The target is a pyridoxamine 5'-phosphate oxidase family protein.

Target sequence: MSIAVELSDLPDTLAPYPWGYLVTVGPDLRAHVLAVPTRFLGGTFLFEAGRSTRANAAARPEVTLVFPPIEPHGYSLLVDGSAVVHDAHIEVRPSTAVLHRPAITASE

Starting nanobody, numbered sequentially along the chain: QLQLVESGGGLVQAGGSLRLSCTASGSTYDMGWFRQGPGKEREFVAVIGGFGGTIYYVDSVKGRFTISRDNAKNTLYLQMNSLKSEDTAVYYCAATISPPDAKSYWGKGTRVTVSS

The two are predicted to dock like this:
Amino acid sequence: MSIAVELSDLPDTLAPYPWGYLVTVGPDLRAHVLAVPTRFLGGTFLFEAGRSTRANAAARPEVTLVFPPIEPHGYSLLVDGSAVVHDAHIEVRPSTAVLHRPAITASE
Amino acid sequence: QLQLVESGGGLVQAGGSLRLSCTASGSTYDMGWFRQGPGKEREFVAVIGGFGGTIYYVDSVKGRFTISRDNAKNTLYLQMNSLKSEDTAVYYCAATISPPDAKSYWGKGTRVTVSS
């Protein structure tokens, strides 16, 4: 189940997500995943990242952030955006956002 | 409700310097400077983080601009040296109050004009 999030609502929507994952694509087309604290200032995300993640984002700037739910059965927040790579950090400018949860076969 | 007031903008010759200030009405977490030049989208300039003061700059200002803050005065600074005509913009202060609060608070901006 997916619910579109307007970018103007993103700051309020981010409030329950204290951390997430930055997903970048390596030269072998494999996803690389970095756990990051949620940091969003002025309409853009800012993360420290190592050389591998920065190289991936420089070469393939279309990236995704995945913010997992804290509560069971909650929504993940999925944000697609464009990366701008700096010396020790990455800026991610969001373009789309959705709240998503699995299509459920219910079980406890 | 956080209020941010910028000051220090003005007209300066290329190669000159300006120091911008931004005073917050209360405690802040992350603080930063953004700018919007004529006909351009607003862009990130510099951020100073709440955790230990980690500092990020856009590459085009690195080595010329210095961000700092004085937490006792709730004040953010941007020292701008070796100014270029490309630095002409309205400069905005932005801040958050606490993690994970992602809501950004903005000042009204201060204009910087760099003449050749």

All structures here are computed rather than measured, so every effect on binding is a prediction.

## Candidate 1

What does T96M+K103M do in the binder's CDR3 loop?

The pair is expected to hurt, so the starting design stays. Thr96 only grazes target Phe40 and Leu41, as Lys103 does target Pro11. The variant cannot be placed reliably on the target, so contacts do not explain the loss or single out either methionine.

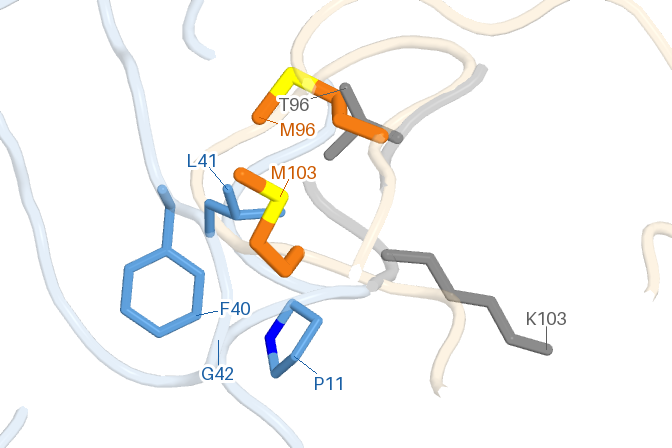
T96M+K103M is overlaid on the earlier pose near target Pro11, Phe40 and Leu41, with old side chains gray, new ones orange and target residues blue. Each close-up shows one of several predicted models, with close polar atoms joined by dashes; the text counts only contacts that most of the models share.

## Candidate 2

How does A102Y, also in CDR3, fare?

It is predicted to boost binding greatly and is carried forward. Ala102 rests against target Pro11, Leu14 and Phe40. Tyrosine keeps these partners and also reaches Ala15 and Thr38. Its broad ring probably covers this largely nonpolar patch, which includes a helix face, more fully than a methyl group can.

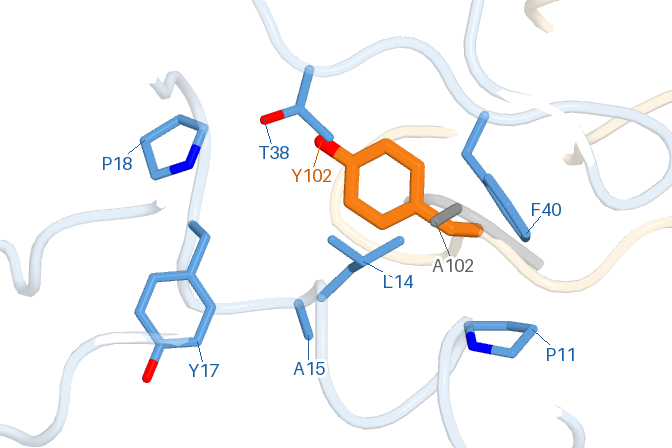
A102Y is shown with target Pro11, Leu14, Ala15, Thr38 and Phe40.

## Candidate 3

What happens when D30E lengthens an acidic side chain in CDR1?

The result is a poorer predicted binder than the best design so far, and Asp30 stays. Both acids form a salt bridge with target Arg39, but binder Tyr56 stops packing against that arginine. The extra methylene may alter the local geometry even though the charge is preserved.

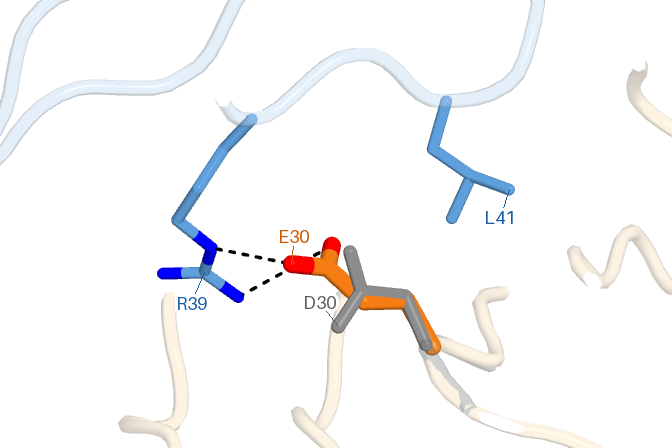
D30E is shown beside target Arg39 and Leu41.

## Candidate 4

What comes of Y102D, which trades the ring for an acid?

This substitution is expected to hurt badly and is dropped. Tyr102 covers the patch around target Leu14 and Phe40, whereas the aspartate variant has no dependable modelled position. A short, charged group would likely lose that packing and be costly to remove from water.

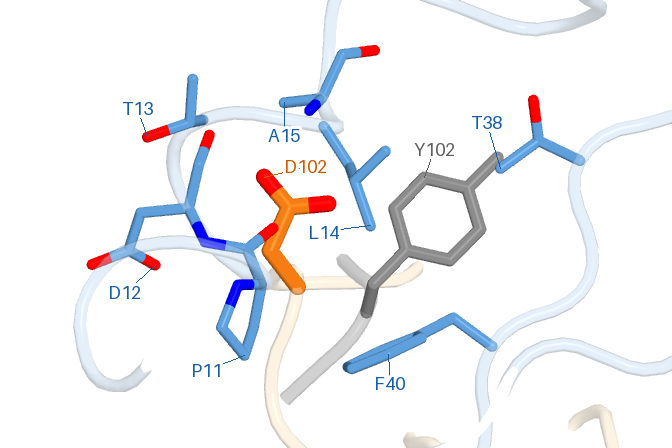
Y102D is overlaid on the earlier pose near target Pro11, Leu14, Ala15 and Phe40.

## Candidate 5

Does A94T, at the base of CDR3, make a difference?

Predicted binding is about the same, so Ala94 remains. Either residue sits against target Leu41, although with threonine, binder Phe34 loses its contact with that leucine. The site seems to accept a little extra bulk without rewarding it.

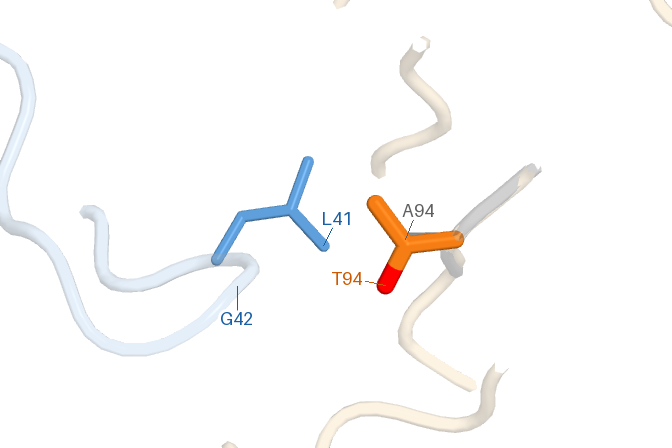
A94T appears with target Leu41 and Gly42.

## Candidate 6

What is the effect of P100R in the middle of CDR3?

It is expected to help, and this becomes the best design so far. Pro100 lies against target Ala15. Arginine instead donates a hydrogen bond to the Ala15 backbone and packs against target Pro18. Its length and polar tip plausibly let it do both at once.

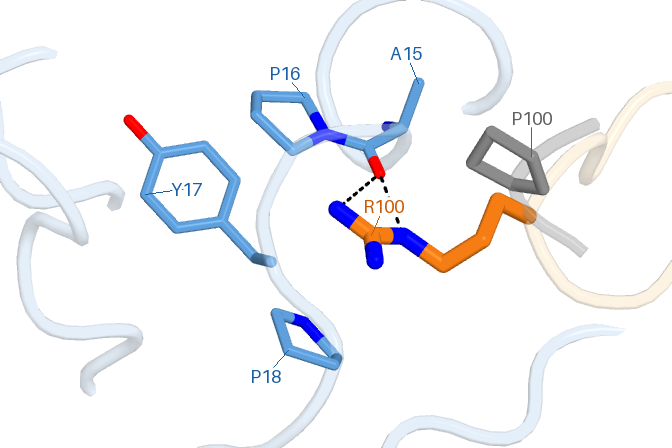
P100R is shown along target Ala15, Pro16, Tyr17 and Pro18.

## Candidate 7

What if G49Y places a ring in CDR2?

Predicted binding hardly changes, and Gly49 stays. Glycine has little contact with target Arg39, while tyrosine packs against both Arg39 and Leu46. Among other shifts, however, binder Asp30 loses its salt bridge to Arg39, so the gains and losses may cancel.

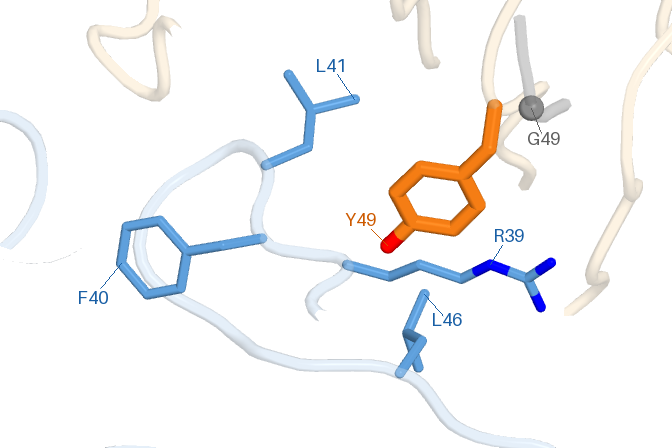
G49Y appears near target Arg39, Leu41 and Leu46.

## Candidate 8

How does the binder respond to Y56M, just past CDR2?

The substitution is expected to be roughly neutral and is not kept. Methionine gives up the tyrosine's hydrogen bond and packing with target Arg39, but still lies against Leu46, Phe47, Glu48 and His89. Binder Val47 and Thr54 pick up contacts with Arg39. Reaching across the target's strands may matter more here than having a ring.

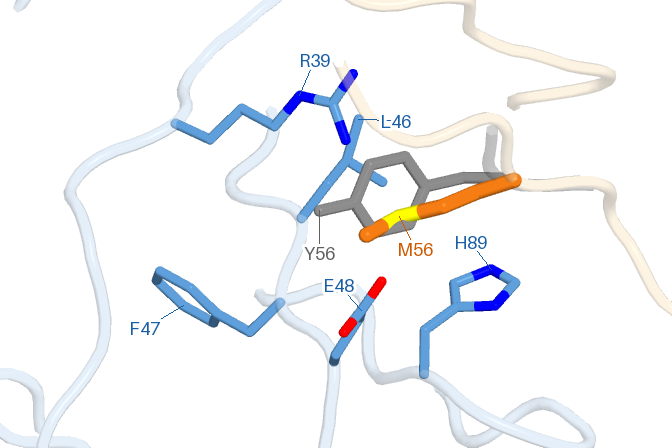
Y56M is shown with target Arg39, Leu46, Phe47, Glu48 and His89.

## Candidate 9

What follows when D30N turns the CDR1 acid into an amide?

Binding is predicted to diminish sharply, so Asp30 is retained. Asparagine is similar in size but cannot form the salt bridge, and it only brushes target Arg39 and Leu41. Binder Tyr56 also loses its hydrogen bond to Arg39. Together with D30E, this suggests that the position favors both a negative charge and a short reach.

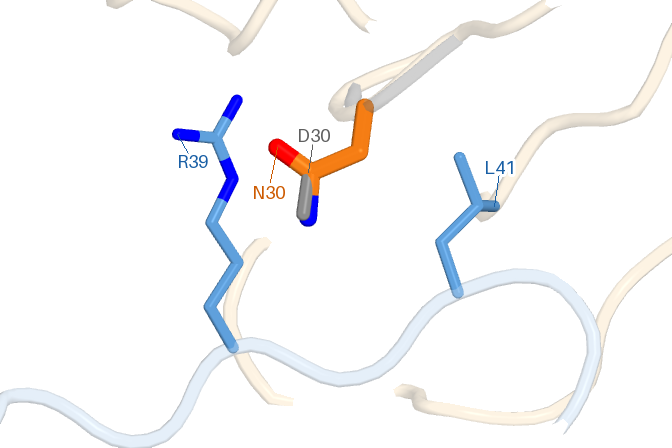
D30N is shown beside target Arg39 and Leu41.

## Candidate 10

How does Y102M, a flexible nonpolar replacement, compare?

It gives a poorer predicted binder, and Tyr102 stays. Methionine holds on to target Pro11, Leu14, Thr38 and Phe40 but misses Ala15, and binder Arg100 loses contact with target Pro18. Its chemistry suits the patch, but a slim chain probably fills the space less well than a ring.

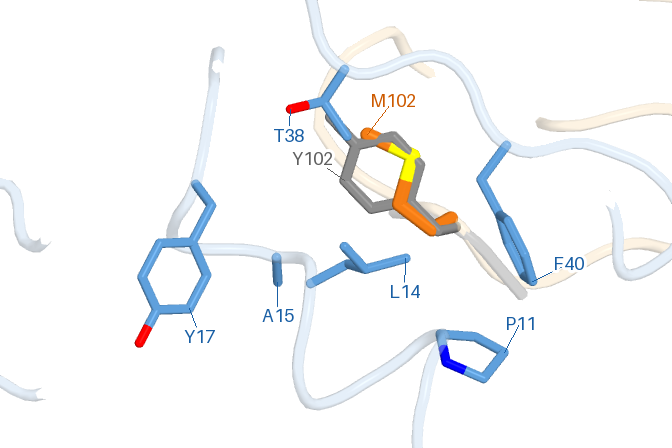
Y102M appears with target Pro11, Leu14, Ala15, Thr38 and Phe40.

## Candidate 11

What does the CDR3 pair Y102Q+S104L do?

It is predicted to diminish binding greatly and is set aside. It removes both the ring on the nonpolar patch and the serine hydroxyl that bonds to the backbone of target Gly42. No trustworthy complex emerges, so the new contacts and each substitution's share of the loss are unknown.

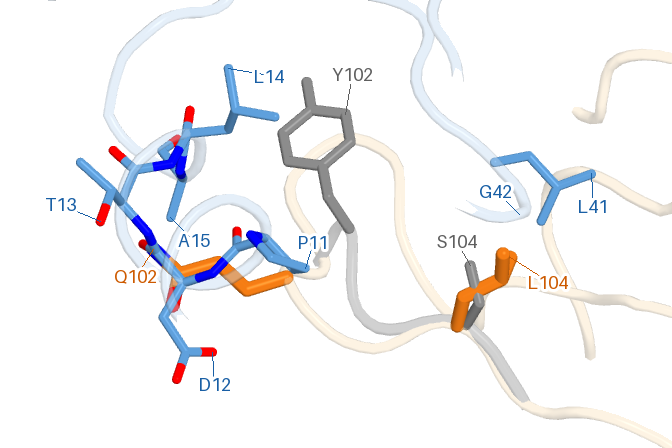
Y102Q+S104L is overlaid on the earlier pose near target Pro11, Leu14, Leu41 and Gly42.

## Candidate 12

What happens when F51D+R100S changes CDR2 and CDR3 together?

The candidate is a better predicted binder, and both substitutions are carried forward. Phe51 scarcely meets target Arg39, whereas Asp51 forms a salt bridge with it. Binder Thr54 gains a hydrogen bond to that arginine as Tyr56 loses one. Ser100 gives up the bond to target Ala15 and the packing against Pro18. The new charge pair plausibly outweighs those losses, but neither substitution is tested alone.

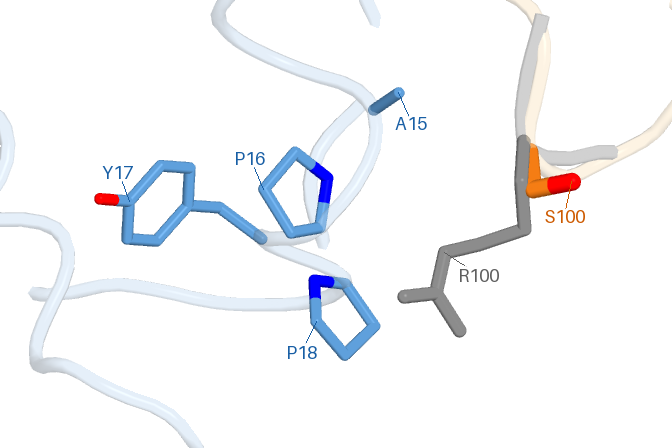
R100S is shown along target Ala15, Pro16, Tyr17 and Pro18.

## Candidate 13

What results from enlarging two small binder residues with G32I+A94F?

The pair is expected to hurt severely and is not adopted. Gly32 lies just within reach of target Leu41, and Ala94 packs against it. Larger side chains may take up the room that leucine needs, but the variant's placement is too uncertain to confirm this or to blame either one.

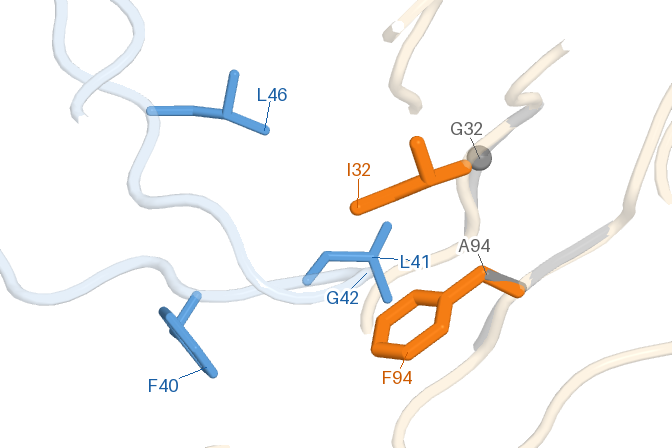
G32I+A94F is overlaid on the earlier pose near target Phe40, Leu41, Gly42 and Leu46.

## Candidate 14

How does S104H, late in CDR3, turn out?

It yields a much poorer predicted binder, so Ser104 remains. Serine hydrogen-bonds to the backbone of target Gly42, while histidine merely rests against that residue. A small hydroxyl seems to meet the backbone at a distance and angle that the larger ring cannot match.

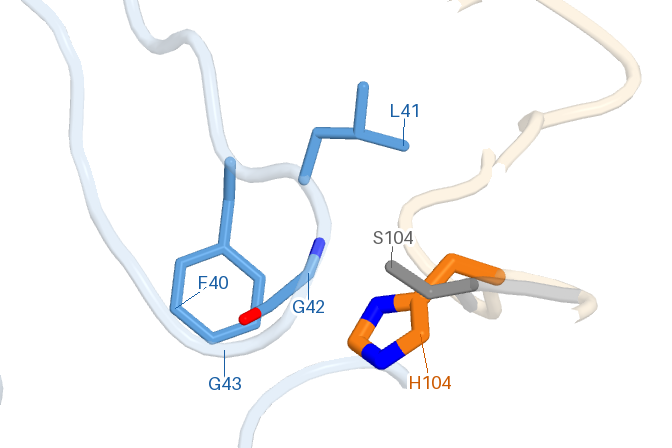
S104H appears beside target Leu41, Gly42 and Gly43.

## Candidate 15

What does a ring early in CDR3 do in T96Y?

It is predicted to diminish binding substantially, and Thr96 stays. Threonine only skims target Phe40 and Leu41, while tyrosine packs against both. Binder Tyr102 gains a hydrogen bond to the backbone of target Thr38, and binder Thr54 loses its bond to target Arg39. These contacts do not explain so large a loss, though crowding is possible.

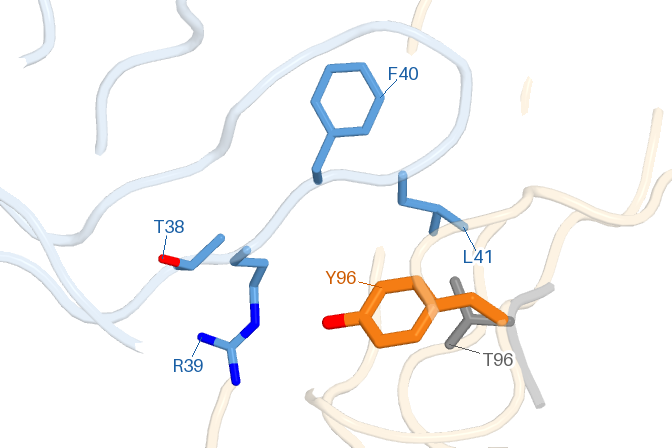
T96Y is shown with target Thr38, Arg39, Phe40 and Leu41.

## Candidate 16

How does M31I+Y56T, flanking CDR1 and CDR2, fare?

The combination is expected to hurt and is left out. Binder residue 31 hardly contacts target Leu41 in either form. Thr56 packs against and hydrogen-bonds to target His89, but loses the tyrosine's contacts with Leu46, Phe47 and Glu48. Shorter reach is a plausible cause, given that methionine is tolerated there, though M31I may contribute.

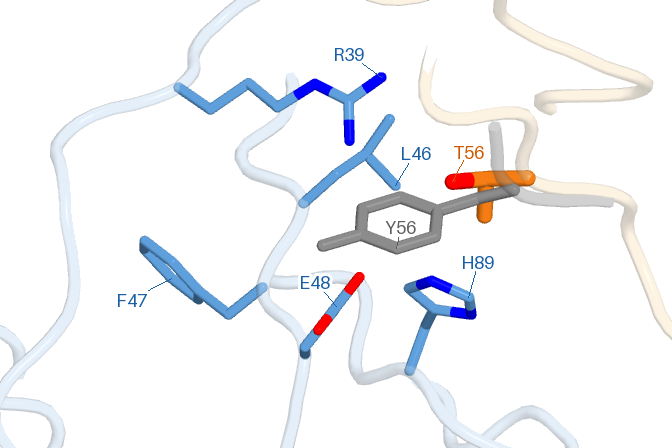
Y56T appears with target Leu46, Phe47, Glu48 and His89.

## The resulting design

Which design comes out best overall?

Candidate 12, which carries F51D+P100S+A102Y relative to the start, is a far better predicted binder than the starting nanobody, and its interface is modelled with confidence.

Its sequence: QLQLVESGGGLVQAGGSLRLSCTASGSTYDMGWFRQGPGKEREFVAVIGGDGGTIYYVDSVKGRFTISRDNAKNTLYLQMNSLKSEDTAVYYCAATISPSDYKSYWGKGTRVTVSS

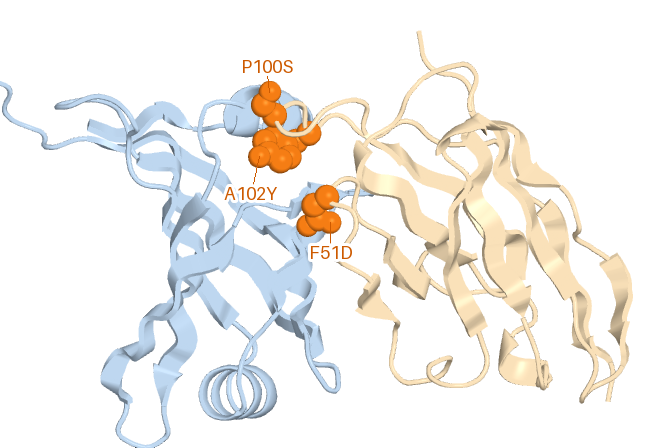
The whole final complex shows the target in pale blue, the binder in pale orange and the side chains that differ from the start as orange spheres.

What does this target want from a binder?

The predictions favor a broad ring at binder position 102, where tyrosine covers target Pro11, Leu14, Ala15, Thr38 and Phe40. They also favor short acids around target Arg39: Asp30 and probably Asp51, supported by Thr54. Position 56 suits a long side chain, tyrosine or methionine, that spans target Leu46, Phe47, Glu48 and His89. Position 104 suits a serine bonded to the backbone of target Gly42.

Binder Phe34, Phe44, Val47 and Trp106 add packing around target Leu41, Gly42 and Leu46, and binder Lys62 pairs with target Asp87, although no candidate tests these positions.

The predictions argue against an acid at binder position 102, a neutral amide or longer acid at 30, and bulky residues at 96 or 104. They also disfavor enlarging 32 and 94 together, so the binder seems best served by leaving room for target Leu41.